# Redesigning a nanobody against a RelE/ParE family toxin

The target was a type II toxin-antitoxin system RelE/ParE family toxin from Flavobacteriaceae.

Target sequence, possibly a single domain: MGFKVLMLREAVVELHVAECYFASKNLSREFLNDFARQLQFLKTTPYSFQVRYRGIRTLNFEQFNYSIHYKVDEEEVVIYRILNQRQNF

Starting nanobody, numbered sequentially along the chain: QVQLVESGGGLVQPGGSLRLSCVDSRSKISGYLWNWYRQAPGKERELVAALIFDIIEYYADSVKGRFTISRDNAKNTVYLQMRDLKPEDTAVYYCNLRLGPGGESGPWGQGTQVTVSS

In silico complex, binder last:
Amino acid sequence: MGFKVLMLREAVVELHVAECYFASKNLSREFLNDFARQLQFLKTTPYSFQVRYRGIRTLNFEQFNYSIHYKVDEEEVVIYRILNQRQNF
Amino acid sequence: QVQLVESGGGLVQPGGSLRLSCVDSRSKISGYLWNWYRQAPGKERELVAALIFDIIEYYADSVKGRFTISRDNAKNTVYLQMRDLKPEDTAVYYCNLRLGPGGESGPWGQGTQVTVSS
Repeated sequence: MGFKVLMLREAVVELHVAECYFASKNLSREFLNDFARQLQFLKTTPYSFQVRYRGIRTLNFEQFNYSIHYKVDEEEVVIYRILNQRQNF
Repeated sequence: QVQLVESGGGLVQPGGSLRLSCVDSRSKISGYLWNWYRQAPGKERELVAALIFDIIEYYADSVKGRFTISRDNAKNTVYLQMRDLKPEDTAVYYCNLRLGPGGESGPWGQGTQVTVSS
């Protein structure tokens, strides 16, 4: 049993844009593997990361300068944004 | 040549249900991003649902709460369960695999027609 993970359209677009950027550097596989590792935390222990603003939690990538911005609502995790850590949210 | 094959379409009345299937003829489905698209006559193909790493579900606003994407790894099949169908869901539905380890979108298949009319 775990949390259902959903993604807003903006986050899907942001993931795709980041993947394309890293594909030009031959790093898309590594980027997506990092994302996949973070997804396991979201599916199993989404409350483990602190709320930063307006109920939004953030979870950093391990090897890339990106963060997943998400909320937990009942047994669902909703990913709102996937942003470079230097960006304002 | 390897090709995804869609099936399960048909004619239904408004409020009805259908389950679409997508099978990879290579017998090994490996990939990161499974998608269902649809295309109505005279319109552009639009993304309807996606399953990312078998974990993340995405749905277009027009189908959220009515459609469900899922995968059966044992059968190498991805499904789109459609409930509470509406006339505006009428389209040819296509599945697509992106961002796989062997790394590309395949060609579009012929799709499966869904027609919702009273």

Every structure and outcome here was predicted by computer, with nothing measured in a lab.

## Gly106→Ser

The first candidate altered the binder's Gly106, a CDR3 residue with no lasting target contact. I'd call Gly106→Ser neutral for predicted binding. The variant could not be placed reliably on the target, and the starting design remained the baseline.

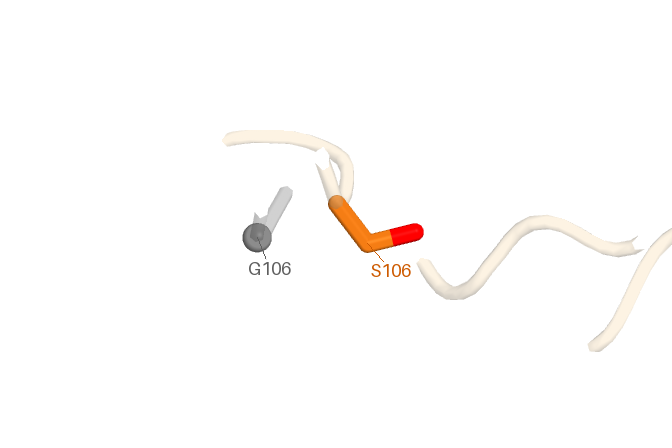
Gly106→Ser, with the old residue gray and the new one orange; target residues, blue in close-ups, are too distant to appear. Here and below, any dashes link polar atoms that lie close in one sampled model; the text follows the consensus of the predictions, so the two can differ.

## Glu57→Phe/Tyr58→Gln

In CDR2, Glu57 formed a salt bridge with target Lys4 and a backbone hydrogen bond with Val5. Its neighbor Tyr58 lay against target Arg9 and Val12, hydrogen-bonding to the arginine. The computed result was weaker binding, so the pair was dropped. No dependable pose emerged, and either replacement could have been responsible.

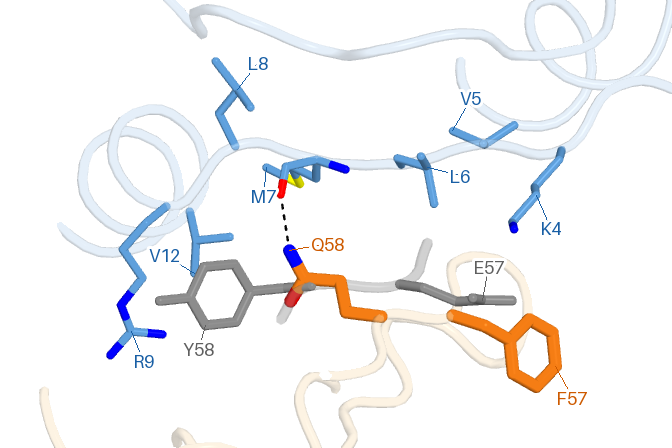
Glu57→Phe/Tyr58→Gln beside target Lys4 through Arg9 and Val12.

## Ile56→Asp

The binder's Ile56, also in CDR2, nestled among target Val5, Leu6, Met7, Phe35 and Leu39. In the prediction, Ile56→Asp appeared to compromise binding, and it was discarded. The new geometry was uncertain, but burying a charge among hydrophobic residues was probably costly.

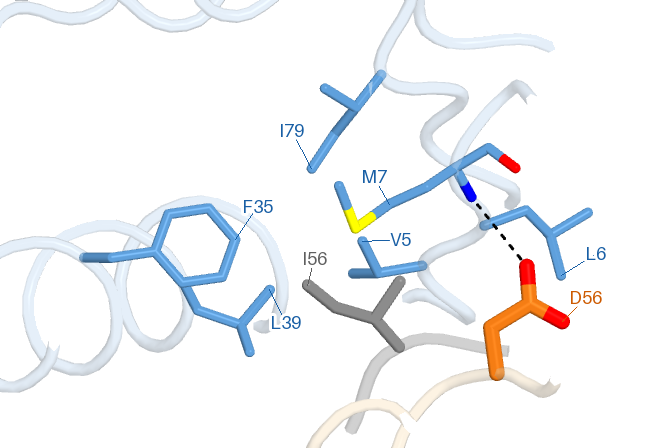
Ile56→Asp among target Val5, Leu6, Met7, Phe35, Leu39 and Ile79.

## Gly31→Ala/Gly100→Phe

Neither Gly31 in CDR1 nor Gly100 in CDR3 consistently touched the target. As I read it, Gly31→Ala/Gly100→Phe was a predicted gain for binding, and it became the baseline.

Phe100 settled against target Leu32, while Ala31 stayed out of steady contact. Binder Tyr32 now touched and hydrogen-bonded to target Glu19, binder Ile52 reached target Met7, and binder Leu99 withdrew from target Glu19 and Leu32. An aromatic ring plausibly suited the hydrophobic leucine, though neither replacement was tested alone.

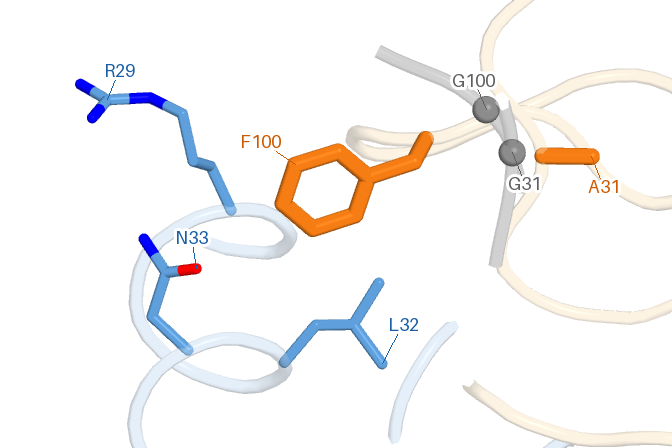
Gly31→Ala/Gly100→Phe with target Arg29, Leu32 and Asn33.

## Leu33→Gln

Leu33 in CDR1 had no regular partner on the target. The Leu33→Gln variant was predicted to bind more tightly than the baseline and was carried forward.

Gln33 hydrogen-bonded to target His16, which a leucine side chain cannot do, and this likely helped. Elsewhere, binder Tyr59 met target Leu6, Phe100 took over from Pro101 against target Arg29, and the binder's Gly102 backbone bonded to target Glu19. Binder Tyr32 lost its hydrogen bond to that glutamate, and Ile52 left target Leu15.

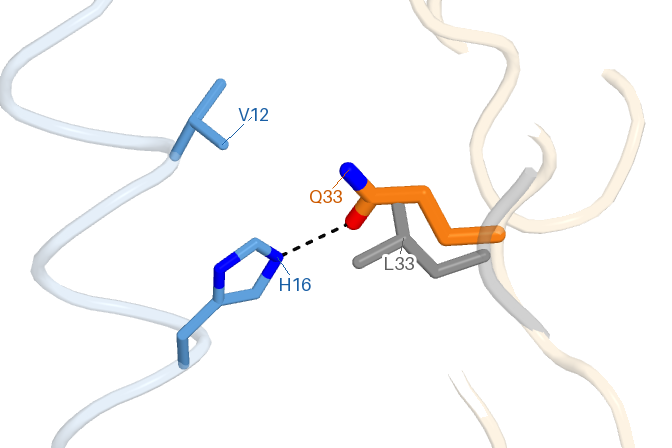
Leu33→Gln near target Val12 and His16.

## Tyr58→Phe/Arg98→Lys

In this baseline, binder Tyr58 rested on target Leu8, Arg9 and Val12 and hydrogen-bonded to Arg9. Arg98 in CDR3 leaned on target His16 and formed a salt bridge with Glu19. With Tyr58→Phe/Arg98→Lys, predicted affinity fell sharply, and the baseline stood.

The model found no convincing arrangement. Both replacements look conservative, but removing the tyrosine's hydroxyl, the arginine's flat guanidinium group, or both may have mattered.

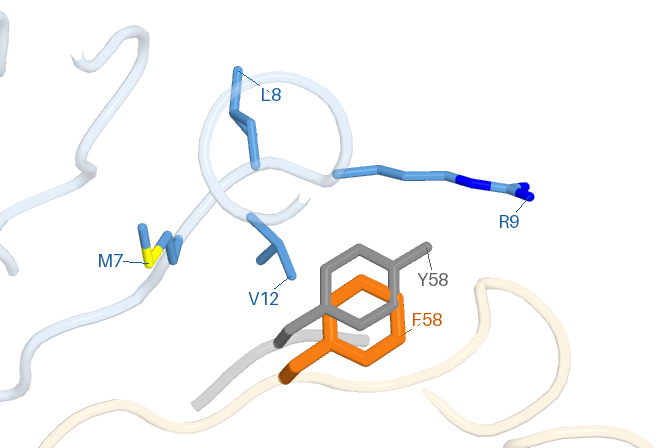
Tyr58→Phe with target Met7, Leu8, Arg9 and Val12.

## Tyr58→Gln

This candidate changed only Tyr58, the binder's ring against target Leu8, Arg9 and Val12. I'd call Tyr58→Gln a heavy loser for predicted binding, and it was not kept. Its contacts could not be assigned. Glutamine can still form hydrogen bonds, which suggested that polarity was no substitute for the ring's shape and reach.

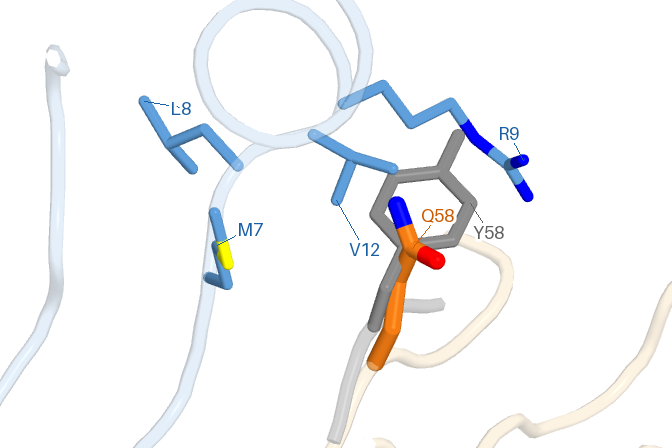
Tyr58→Gln beside target Met7, Leu8, Arg9 and Val12.

## Phe53→Leu

Phe53 in CDR2 covered a helical patch of target Leu32, Phe35, Ala36 and Leu39. The computation for Phe53→Leu gave much weaker binding, so phenylalanine stayed.

Leu53 reached only target Phe35 and Leu39. The binder also lost packing from Ile56, Arg98 and Phe100 onto target Val5, His16 and Arg29, respectively. New contacts, from Glu57 to target Lys4 and from Pro101 to target Glu19 and Leu32, apparently did not compensate. Leucine was probably too small to span the patch.

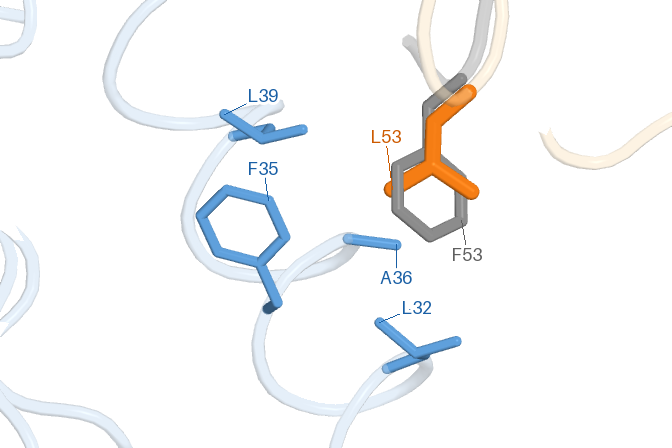
Phe53→Leu against target Leu32, Phe35, Ala36 and Leu39.

## Phe53→Ile

Isoleucine was next to replace the binder's ring over target Leu32, Phe35, Ala36 and Leu39. According to the model, Phe53→Ile appeared to compromise binding severely, and it was rejected. No trustworthy pose resulted, but hydrophobicity alone seemed insufficient here.

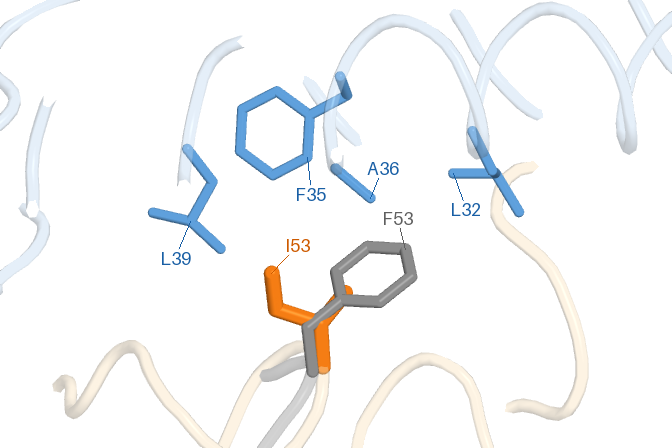
Phe53→Ile laid onto the earlier design's pose, with target Leu32, Phe35, Ala36 and Leu39.

## Tyr59→Leu

Tyr59 in CDR2 lay against Leu6 on a target strand. The way I see it, Tyr59→Leu was a large loss for predicted binding, and tyrosine was retained. The binder's placement became uncertain. Perhaps the shorter, branched side chain could not cover target Leu6 as the ring had.

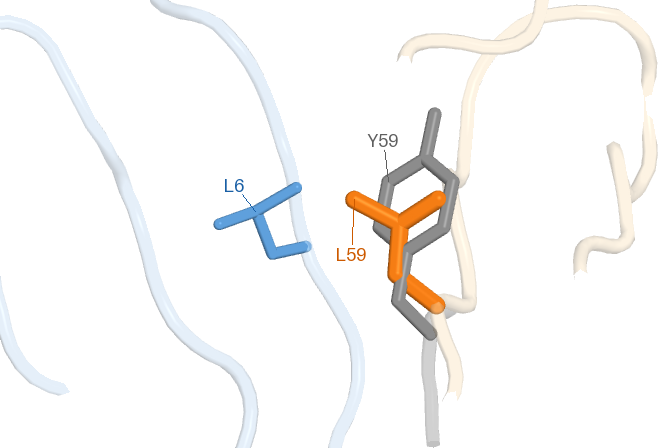
Tyr59→Leu next to target Leu6.

## Glu57→Asp

The binder's Glu57 paired its charge with target Lys4, and its backbone now hydrogen-bonded to those of target Val5 and Met7. The Glu57→Asp variant was expected to bind far less tightly than the baseline and was set aside.

There was no reliable structure to inspect, but keeping the charge was evidently not enough. Aspartate is shorter and tends to disfavor strand conformations, so it may have disturbed the backbone pairing.

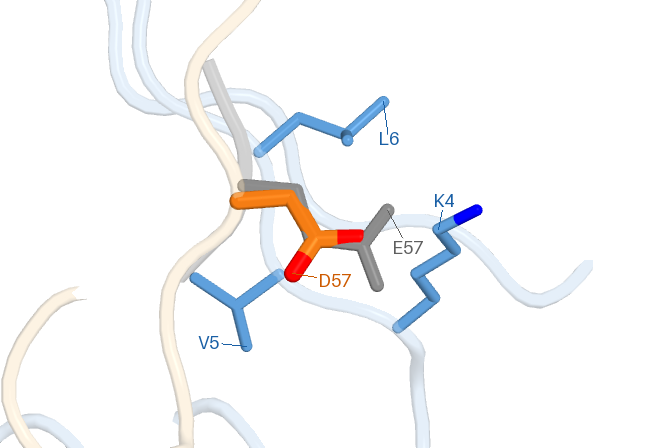
Glu57→Asp alongside target Lys4, Val5 and Leu6.

## Glu57→Lys/Tyr58→Phe

This candidate reversed the binder's charge opposite target Lys4 and removed the hydroxyl from the tyrosine contacting target Arg9. Once the binder carried Glu57→Lys/Tyr58→Phe, its modelled affinity dropped steeply, and neither replacement was adopted. The pose was unresolved. Repulsion between the lysines and loss of the hydroxyl were both plausible causes, and the pair could not distinguish them.

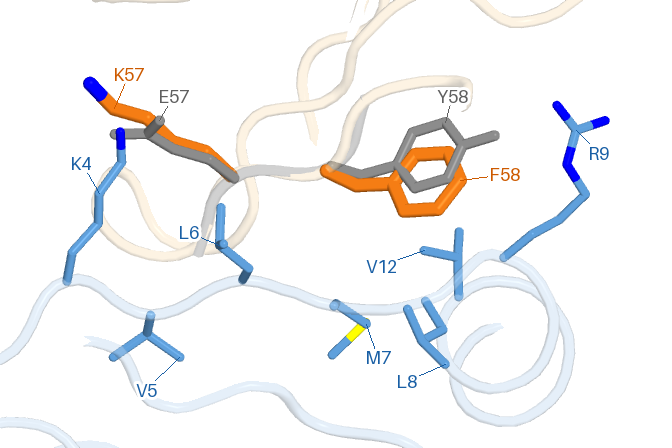
Glu57→Lys/Tyr58→Phe laid onto the earlier design's pose, with target Lys4 through Arg9 and Val12.

## Tyr58→Ser

Serine kept a hydroxyl at binder position 58 while removing the ring that touched target Leu8, Arg9 and Val12. I'd call Tyr58→Ser a loser by a wide margin for predicted binding, so the baseline held. Although no clear pose formed, the result echoed glutamine's: this site seemed to need more than a polar group.

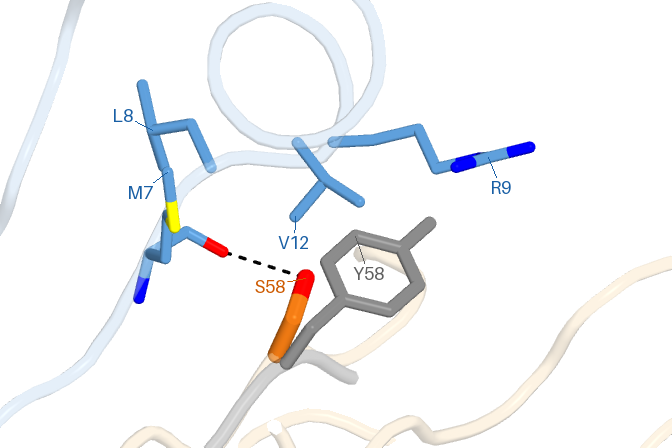
Tyr58→Ser near target Met7, Leu8, Arg9 and Val12.

## Ile55→Met/Arg98→Leu

Ile55 in CDR2 touched target Val5, Leu39 and Lys43, while binder Arg98 engaged target His16 and Glu19. Weaker binding was computed for Ile55→Met/Arg98→Leu, which was left behind.

Met55 kept target Leu39 and Lys43 but lost Val5. Leu98 still touched target His16 but could not form the salt bridge to Glu19, and binder Gln33 lost its hydrogen bond to that histidine. These polar losses offered a likely explanation, though methionine may have contributed.

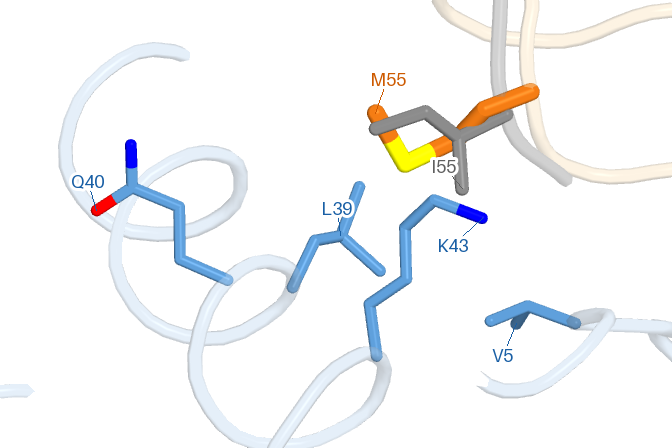
Ile55→Met with target Val5, Leu39, Gln40 and Lys43.

## Phe53→Val

Valine put a small, branched side chain where binder Phe53 spanned target Leu32, Phe35, Ala36 and Leu39. Per the prediction, Phe53→Val appeared to weaken binding greatly, and it was dropped. Its position on the target was indeterminate. Together with leucine and isoleucine, it pointed to a need for a broad aromatic face.

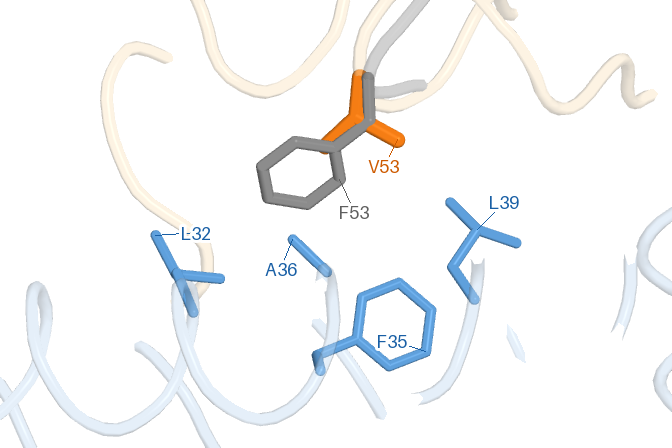
Phe53→Val laid onto the earlier design's pose, with target Leu32, Phe35, Ala36 and Leu39.

## Ile56→Ala

Alanine trimmed the binder side chain lodged among target Val5, Leu6, Met7, Phe35 and Leu39. To my eye, Ile56→Ala was a large predicted gain for binding, and it became the baseline.

Ala56 touched only target Met7 and Leu39, but binder Tyr32 regained its hydrogen bond to target Glu19, and binder Ile55 reached target Gln40. Isoleucine may have crowded the site. A methyl group could have let the surrounding residues seat better without introducing aspartate's charge.

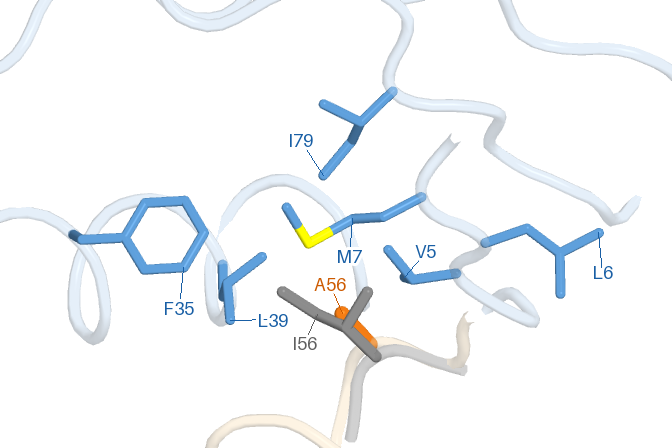
Ile56→Ala among target Val5, Leu6, Met7, Phe35, Leu39 and Ile79.

## Glu57→Tyr

By now, binder Glu57 retained its backbone hydrogen bonds to target Val5 and Met7 but showed no salt bridge to Lys4. The Glu57→Tyr variant was predicted to bind about as tightly as the baseline, which stayed in place.

Tyr57 preserved those backbone bonds. Binder Ala56 picked up target Val5, while binder Tyr59 lost target Leu6. Tyrosine suits strands better than aspartate does, so backbone geometry may have mattered more than charge, although the two were tried on different baselines.

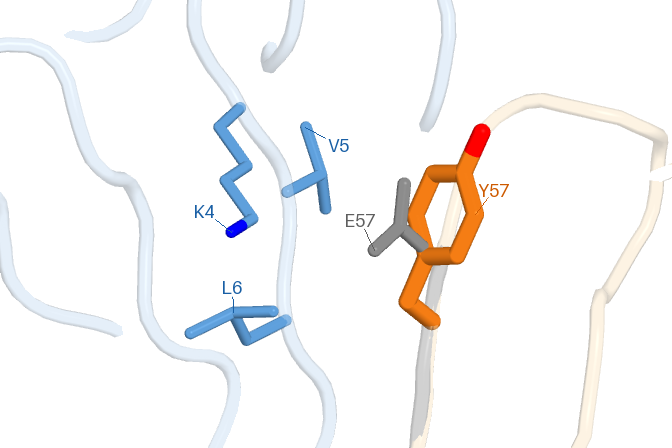
Glu57→Tyr alongside target Lys4, Val5 and Leu6.

## Leu99→Ala

Leu99 in CDR3 only grazed target Glu19. With Leu99→Ala, computed affinity held roughly steady, and the baseline was unchanged. Ala99 made no persistent target contact, suggesting that the leucine had been contributing little.

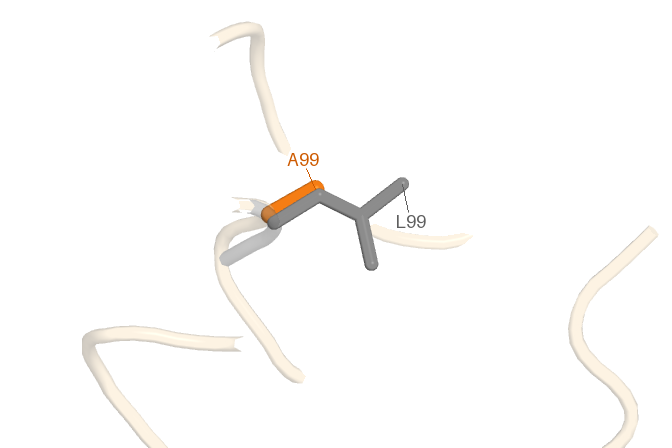
Leu99→Ala, with no target residue near enough to be drawn.

## Ile55→Val

Binder Ile55 now sat against target Val5, Leu39, Gln40 and Lys43. I'd call Ile55→Val about neutral for predicted binding, and isoleucine was kept. Val55 gave up only target Gln40, so its similarly branched side chain probably preserved the packing that counted.

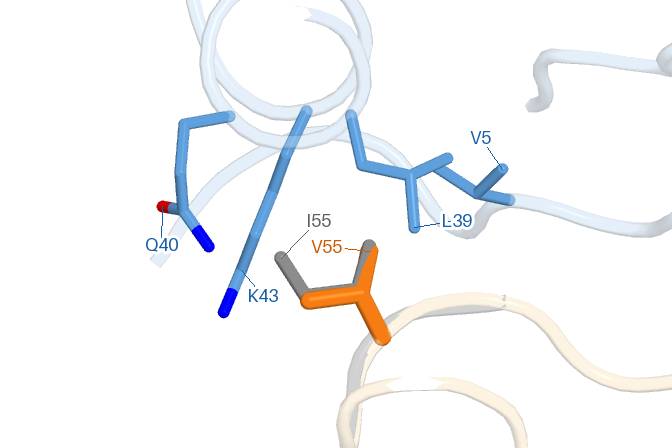
Ile55→Val with target Val5, Leu39, Gln40 and Lys43.

## The resulting design

The best design carried Gly31→Ala/Leu33→Gln/Ile56→Ala/Gly100→Phe. It was predicted to bind far better than the starting nanobody, with a confidently modelled interface.

Final sequence: QVQLVESGGGLVQPGGSLRLSCVDSRSKISAYQWNWYRQAPGKERELVAALIFDIAEYYADSVKGRFTISRDNAKNTVYLQMRDLKPEDTAVYYCNLRLFPGGESGPWGQGTQVTVSS

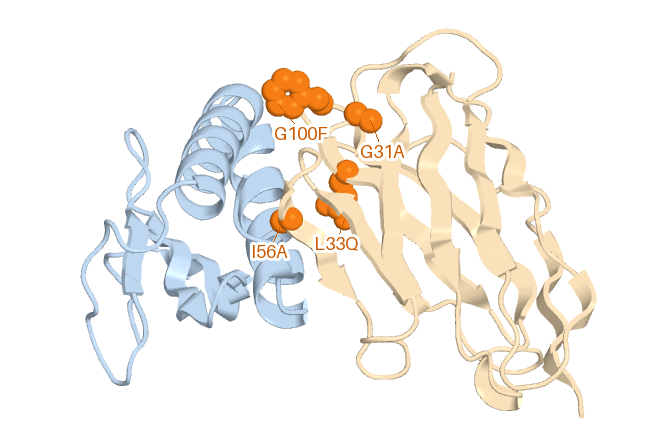
The whole final complex, with the target pale blue, the binder pale orange and side chains that differ from the start as orange spheres.

## What this target wants from a binder

The predictions favored an interface built around CDR2, with aromatic residues at Phe53 over the target's Leu32 to Leu39 helical patch, Tyr58 against target Arg9 and Val12, and Tyr59 by target Leu6. Binder position 56 did best with small, nonpolar alanine, and position 55 accepted isoleucine or valine. Position 57 paired with the target's strand through its backbone, as either glutamate or tyrosine.

Around that core, the favored binder offered Gln33 to target His16, and Tyr32 and Arg98 to target Glu19. Phe100, which arrived together with Ala31, covered target Arg29 and Leu32. The replacements at binder positions 99 and 106 made little difference.

The predictions argued against aliphatic residues at binder position 53, leucine at 59, glutamine or serine at 58, and aspartate at 56 or 57. Replacing Arg98 also looked risky, though it was only ever changed alongside another residue.